A minibinder for an archaeal 4Fe-4S binding protein

The target was the 4Fe-4S binding protein from Candidatus Aenigmatarchaeota archaeon.

Target sequence: MPPIIVQEKCIGCGACVAVCPYQALEMDEDNIAELVIDKCKDDWSCVPVCPTEAVLKPPADFKVTKRVYTEKEIEQMGLIVKGTNAFWKEKKE

Starting binder sequence: SNEIDDLIDEIKDIYRKIKDKYGLDELDDLFDDLFRAARRGDKKEFKKIQRRINKKLFDVIRKNGMKDEVITDIIALLIAIGYLKLAIAQN

Computed backbone of the complex, before any changes:
Amino acid sequence: MPPIIVQEKCIGCGACVAVCPYQALEMDEDNIAELVIDKCKDDWSCVPVCPTEAVLKPPADFKVTKRVYTEKEIEQMGLIVKGTNAFWKEKKE
Amino acid sequence: SNEIDDLIDEIKDIYRKIKDKYGLDELDDLFDDLFRAARRGDKKEFKKIQRRINKKLFDVIRKNGMKDEVITDIIALLIAIGYLKLAIAQN
């Protein structure tokens, strides 16, 4: 299960790129980290190294389909962010 | 501001400790340009130079076989530069 990358929180340092043994992250032309979805092997080293918590663990049933997400997209998907984790905002009955 | 100068000093300290270890002398001019861009608040030029420095630092890790010591040294420098970018964005 790949990480969620939050565009607005990324400061462009590249630490997540540096630690990934599968090269499943890259920096785009604006120095924003982007997921190379097909290369990710669920290593998770990228999460704790991010100094601004821009790289998140999603909920177990969330499917990451984008290379990077905006905060607006995360909110619209019904997620809340706590530290380096994203949770479903609330289950409806 | 004092925050920008403090962050530049931190980057210089980290760079000095690892420069000879990994043969990074070629980055001296890029760091000088980076710091000038930071002090004048030139976000666009800072981004360009940061990207060039970062690519070279990624190459260092790859050239050394992804060793933990190398990754740790390089990450410290990458993160410090990132905080300088953040400080510029806030001013």

All structures and binding outcomes described here were predicted by computation, not measured.

Given the mutation L78Q, in helix 4, the binder was expected to bind the target about as well as before. Leucine had only grazed target C13, G14, A15 and A18, whereas glutamine settled against C13 and G14. The closer contact brought no evident advantage, and the starting design remained the incumbent, the best design so far.

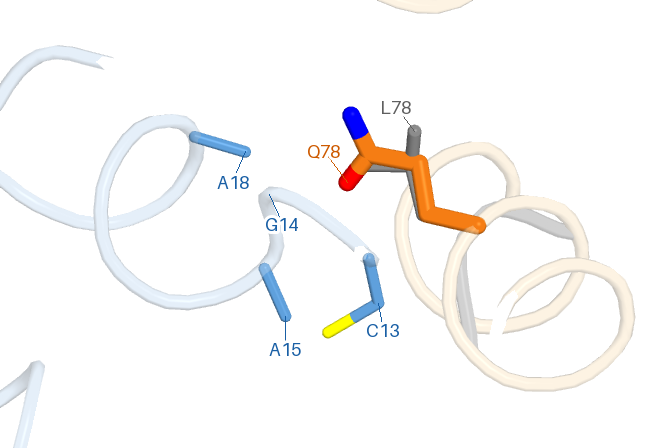
L78Q beside target C13, G14, A15 and A18, with the old side chain in gray, the new one in orange and target residues in blue. The close-ups each come from a single predicted structure, whose polar contacts are dashed; the discussion ignores those that don't recur across predictions.

In the I75F variant, predicted recognition of the target was far poorer. The helix 4 isoleucine had rested on target V19, while the ring lay against A15, A18 and V49. Binder M66 and I79 gained contacts, but on helix 3, R51 and N54 lost hydrogen bonds to the backbone of target D28 and C13, and binder I61 left A18. The added bulk may have shifted the binder's seating. Isoleucine was kept.

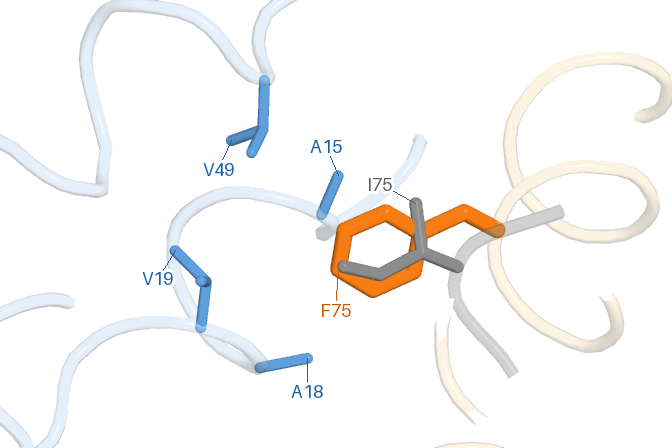
I75F with target A15, A18, V19 and V49.

The next step was G82Y: predicted binding deteriorated sharply versus the incumbent. The helix 4 glycine had lain just within reach of target I11 and C13, and with tyrosine there, the binder could not be placed reliably. Having no side chain, glycine probably allowed a close approach that the ring obstructed. The mutation was dropped.

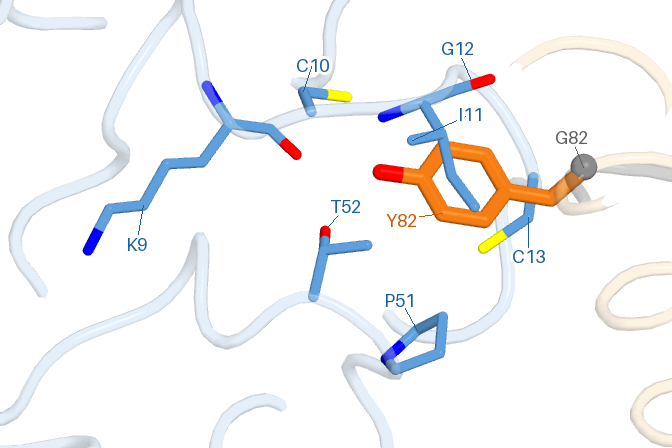
G82Y, overlaid on the earlier design's pose, near target I11, G12, C13 and P51.

With Q50A, R51H and N54M in helix 3, the binder was expected to bind worse. The original side chains had donated hydrogen bonds to the target backbone at G12, C13 and D28, and Q50 had also bonded to N31. Alanine made no lasting contact, histidine bonded to target N31, and methionine leaned on M27. Binder L86 also lost target I11. Giving up the backbone bonds was a plausible cost, and the incumbent stood.

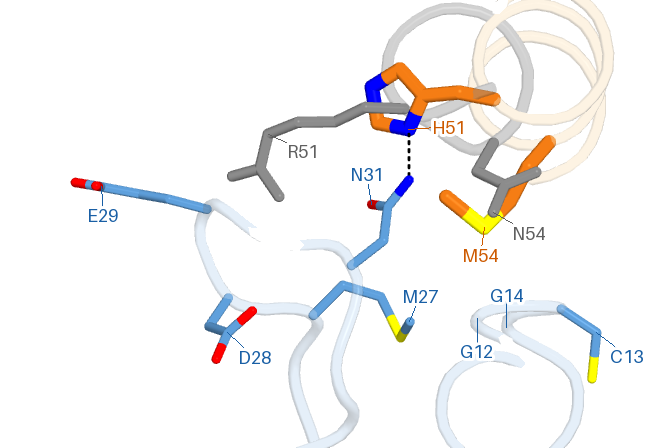
R51H and N54M among target G12, C13, M27, D28 and N31.

In the variant carrying Q50H, M66H and I75V, predicted recognition was better. H50 preserved glutamine's hydrogen bonds to target N31 and the G12 backbone, and added packing against G12. In the binder's loop, H66 merely skimmed the target, as methionine had, while the shorter V75 loosened the contact with target V19. A ring that could both bond and pack offered one explanation, though no mutation was tested alone. All three entered the new incumbent.

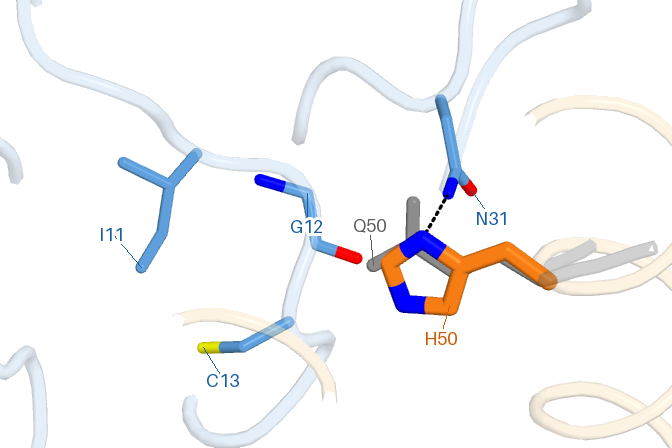
Q50H with target I11, G12, C13 and N31.

I79L and G82I came next, both in helix 4: predicted binding fell far below the incumbent's. Binder I79 had packed against target A15 and P51, with G82 close to I11 and C13, but the variant had no dependable bound arrangement. Crowding at position 82 would fit the tyrosine result, although the leucine may have contributed. Neither was retained.

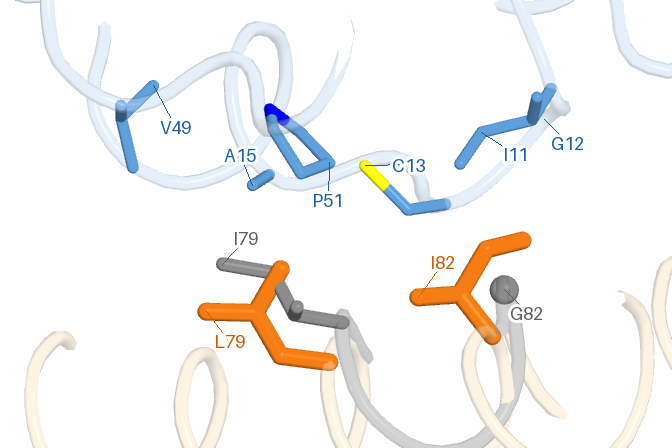
I79L and G82I facing target I11, C13, A15 and P51.

Given F58Y, I61R and I79V, the binder was likely to bind far worse. On helix 3, F58 had covered target G14, V17, A18 and M27, of which tyrosine kept only V17 and A18. R61 traded packing on target A18 for backbone hydrogen bonds to V17, A18 and C20, and V79 held target P51 but lost A15. Other contacts formed, but binder H50 lost its hydrogen bonds. The new polar contacts apparently could not repay these losses, and the set was discarded.

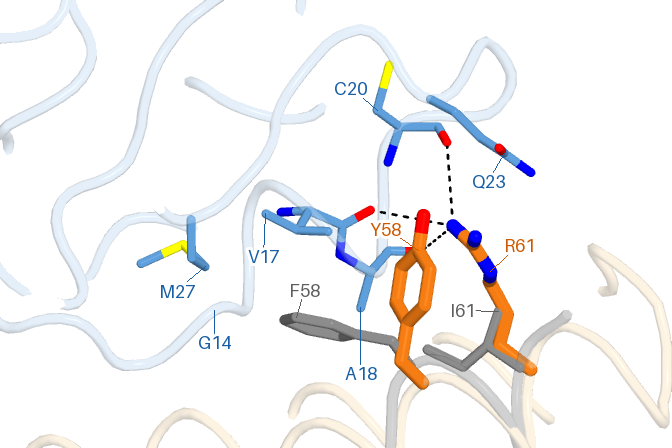
F58Y and I61R with target G14, V17, A18, C20 and M27.

In the K47S, N54H and I79L variant, modelled recognition was poorer. Serine, short and uncharged, gave up the salt bridge from helix 3 to target D30. H54 exchanged a backbone bond to target G12 for one to C13, bonded to N31 and packed against C13 and M27, while binder R51 lost its bond to D28. L79 kept isoleucine's partners. The disturbed polar network may have been responsible, and the incumbent was unchanged.

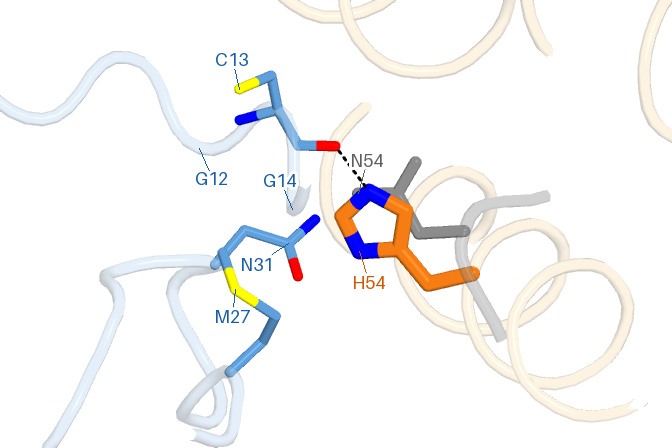
N54H among target G12, C13, M27 and N31.

G82H was then tried alone: computed binding deteriorated greatly versus the incumbent. Where glycine had sat lightly by target I11 and C13, histidine left no trustworthy model of the complex. Aromatic, branched and polar replacements had now fared alike, suggesting a lack of room. Glycine stayed.

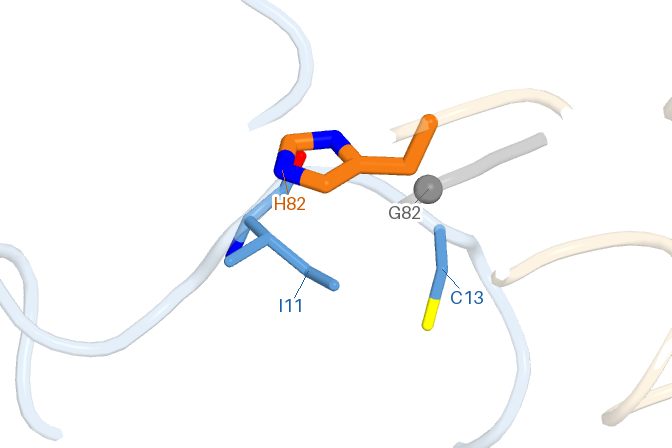
G82H beside target I11 and C13.

With F58H and Y83E, the binder was expected to bind much worse. F58 had covered the target patch around V17 and M27, and Y83, in helix 4, had lain against target P51. No reliable placement emerged for the variant. Both mutations put more polar groups opposite nonpolar surfaces, a likely penalty that could not be divided between them. Both were rejected.

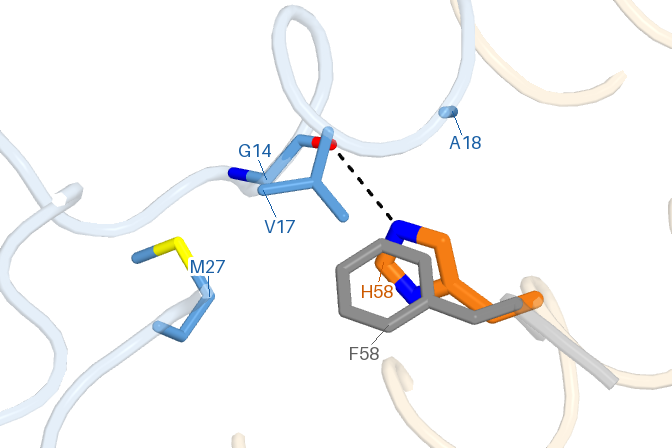
F58H with target G14, V17, A18 and M27.

In the K85N variant, predicted recognition was better. The helix 4 lysine had simply leaned on target I11 in the incumbent. Asparagine hydrogen-bonded to that residue's backbone, and binder Y83 gained packing against I11 as well. The short amide probably suited a nearby backbone group better than a long, flexible amine did. This variant became the incumbent.

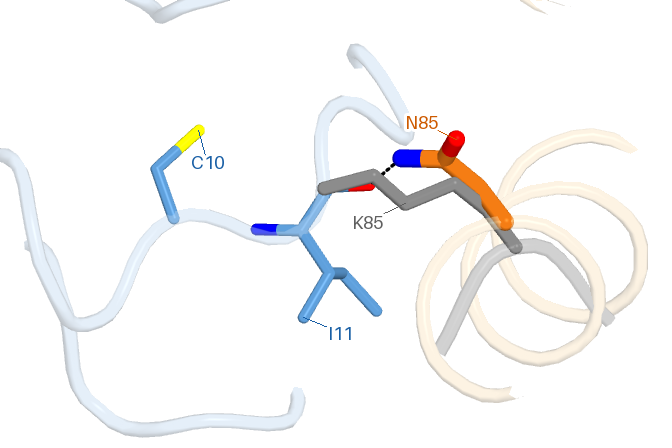
K85N beside target C10 and I11.

The following step paired L7A with I61V: predicted binding improved over the incumbent. Position 7, in helix 1, had no persistent contact with the target in either form. V61 made only glancing contact with target A18, where isoleucine had packed, and binder V75 gained packing on target A15. These small changes did not clearly explain the gain. Both mutations were carried forward.

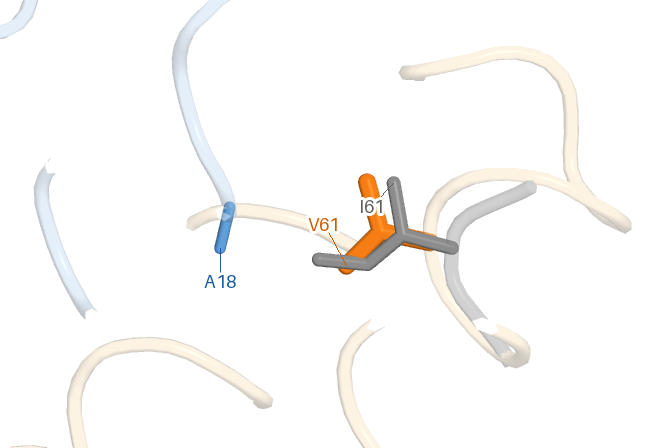
I61V beside target A18.

Given K47L and I79V, the binder was likely to bind much as before. Leucine replaced the salt bridge to target D30 with packing against D30 and N31, and valine kept target P51 while releasing A15. The salt bridge thus seemed dispensable, at least in this pairing, but the incumbent was not displaced.

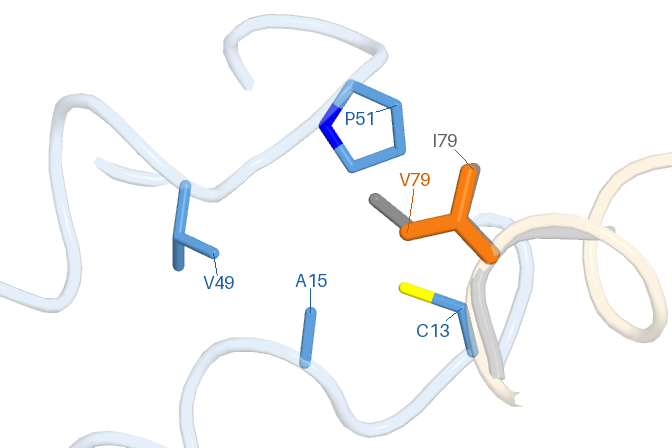
I79V with target C13, A15, V49 and P51.

In the R51N, R62D and I79L variant, computed recognition was poorer. Arginine 51 had reached the target's D28 backbone and lain along E29 and N31, whereas asparagine only bonded to N31. Position 62, in helix 3, brushed target Q23 either way. L79 added contact with target C13, but binder H50 lost its bond to N31 and V75 came away from A15 and V49. Shorter reach at 51 or altered shape at 79 could have been the cause. None was kept.

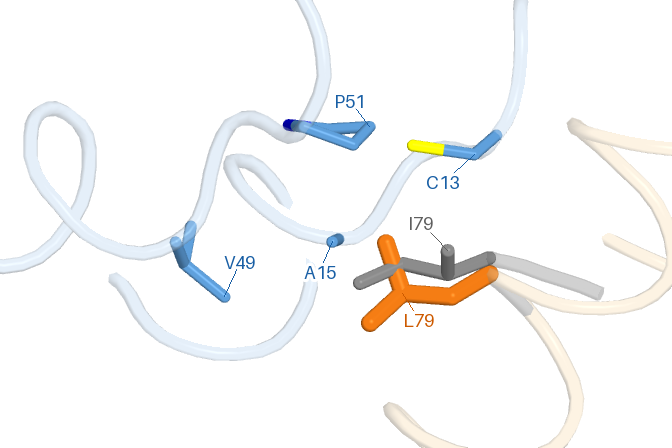
I79L with target C13, A15, V49 and P51.

R51N, I71V and V75F followed: predicted binding deteriorated steeply versus the incumbent. N51 scarcely reached target N31, and shortening I71, in helix 4, removed its packing on target V19. F75 added target A18 and V19 to valine's partners, while binder I79 moved from A15 to C13. As before, a ring at 75 touched more of the target in a much poorer design, suggesting that it was too large. The incumbent stood.

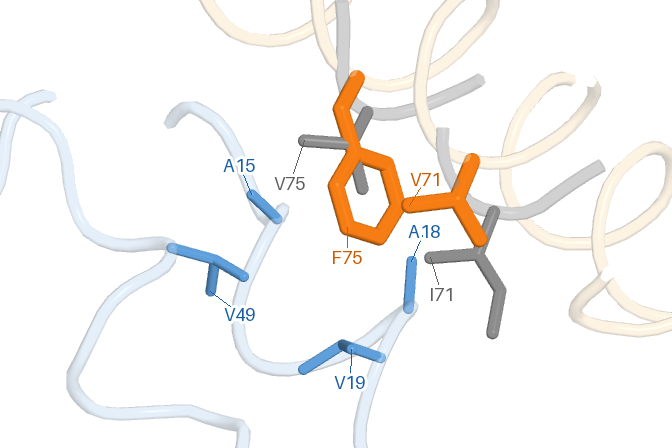
V75F and I71V facing target A15, A18, V19 and V49.

With L78Q, I79L and L86F in helix 4, the binder was expected to bind far worse. Q78 turned a light touch into packing and a backbone hydrogen bond at target G14, L79 exchanged target A15 for C13, and F86 stayed on I11. Binder H66 gained a bond to the target's A18 backbone as F58 lost its packing there. These contacts did not readily explain so large a decline, though L78Q alone had earlier been neutral, casting suspicion on the other two. All were set aside.

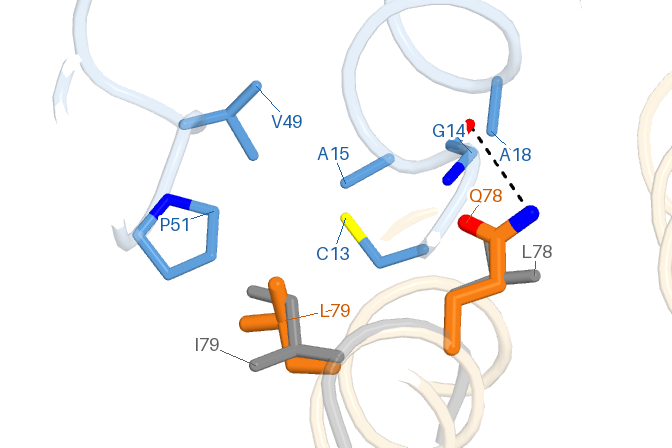
I79L and L78Q with target C13, G14, A15 and P51.

In the H50Q, R51K and V75I variant, predicted recognition was poorer. Glutamine kept histidine's hydrogen bonds but not its packing on target G12. Lysine likewise kept the bond to target D28 but not the packing on E29 and N31, and I75 had the same partners as valine. Binder K47 and N54 gained contacts, which perhaps did not offset the packing lost at 50 and 51. The incumbent was retained.

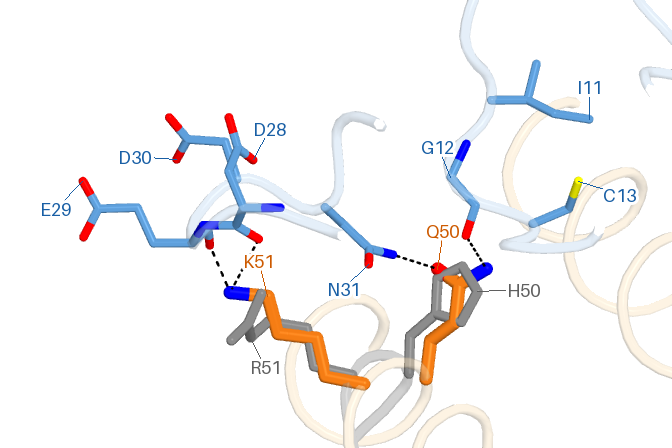
H50Q and R51K among target G12, D28, E29 and N31.

The best design overall carried L7A, Q50H, I61V, M66H, I75V and K85N. It was predicted to bind far better than the starting design, and its interface was modelled with confidence.

Final binder sequence: SNEIDDAIDEIKDIYRKIKDKYGLDELDDLFDDLFRAARRGDKKEFKKIHRRINKKLFDVVRKNGHKDEVITDIVALLIAIGYLNLAIAQN

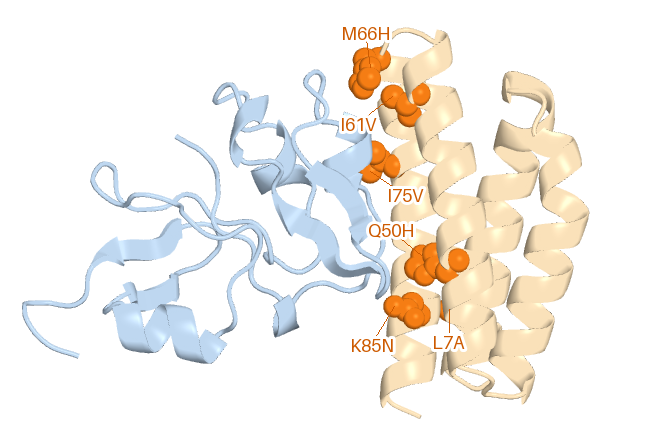
The final complex, with the target in pale blue, the binder in pale orange and side chains that differ from the start as orange spheres.

The predictions favored a binder that combined hydrogen bonds to the target's exposed backbone with closely sized nonpolar packing. On helix 3, that meant hydrogen-bond donors at H50, R51 and N54, directed at target G12, D28 and N31, and a nonpolar ring at F58 over target G14, V17, A18 and M27. Binder K47 paired with target D30, though leucine appeared tolerable. In the final model, the binder's loop residue H66 bonded to the target's C20 backbone and rested on P21. On helix 4, the favored side chains were the branched I71, V75 and I79 against target V19, A15, V49 and P51, with Y83, L86 and the short amide of N85 gathered around target I11.

The clearest things to avoid, on these predictions, were a bulky replacement for binder G82 and phenylalanine at 75. More polar rings at 58, leucine at 79 and replacements of R51 or N54 appeared only in designs predicted to bind worse, but always alongside other mutations, so those cautions were less certain.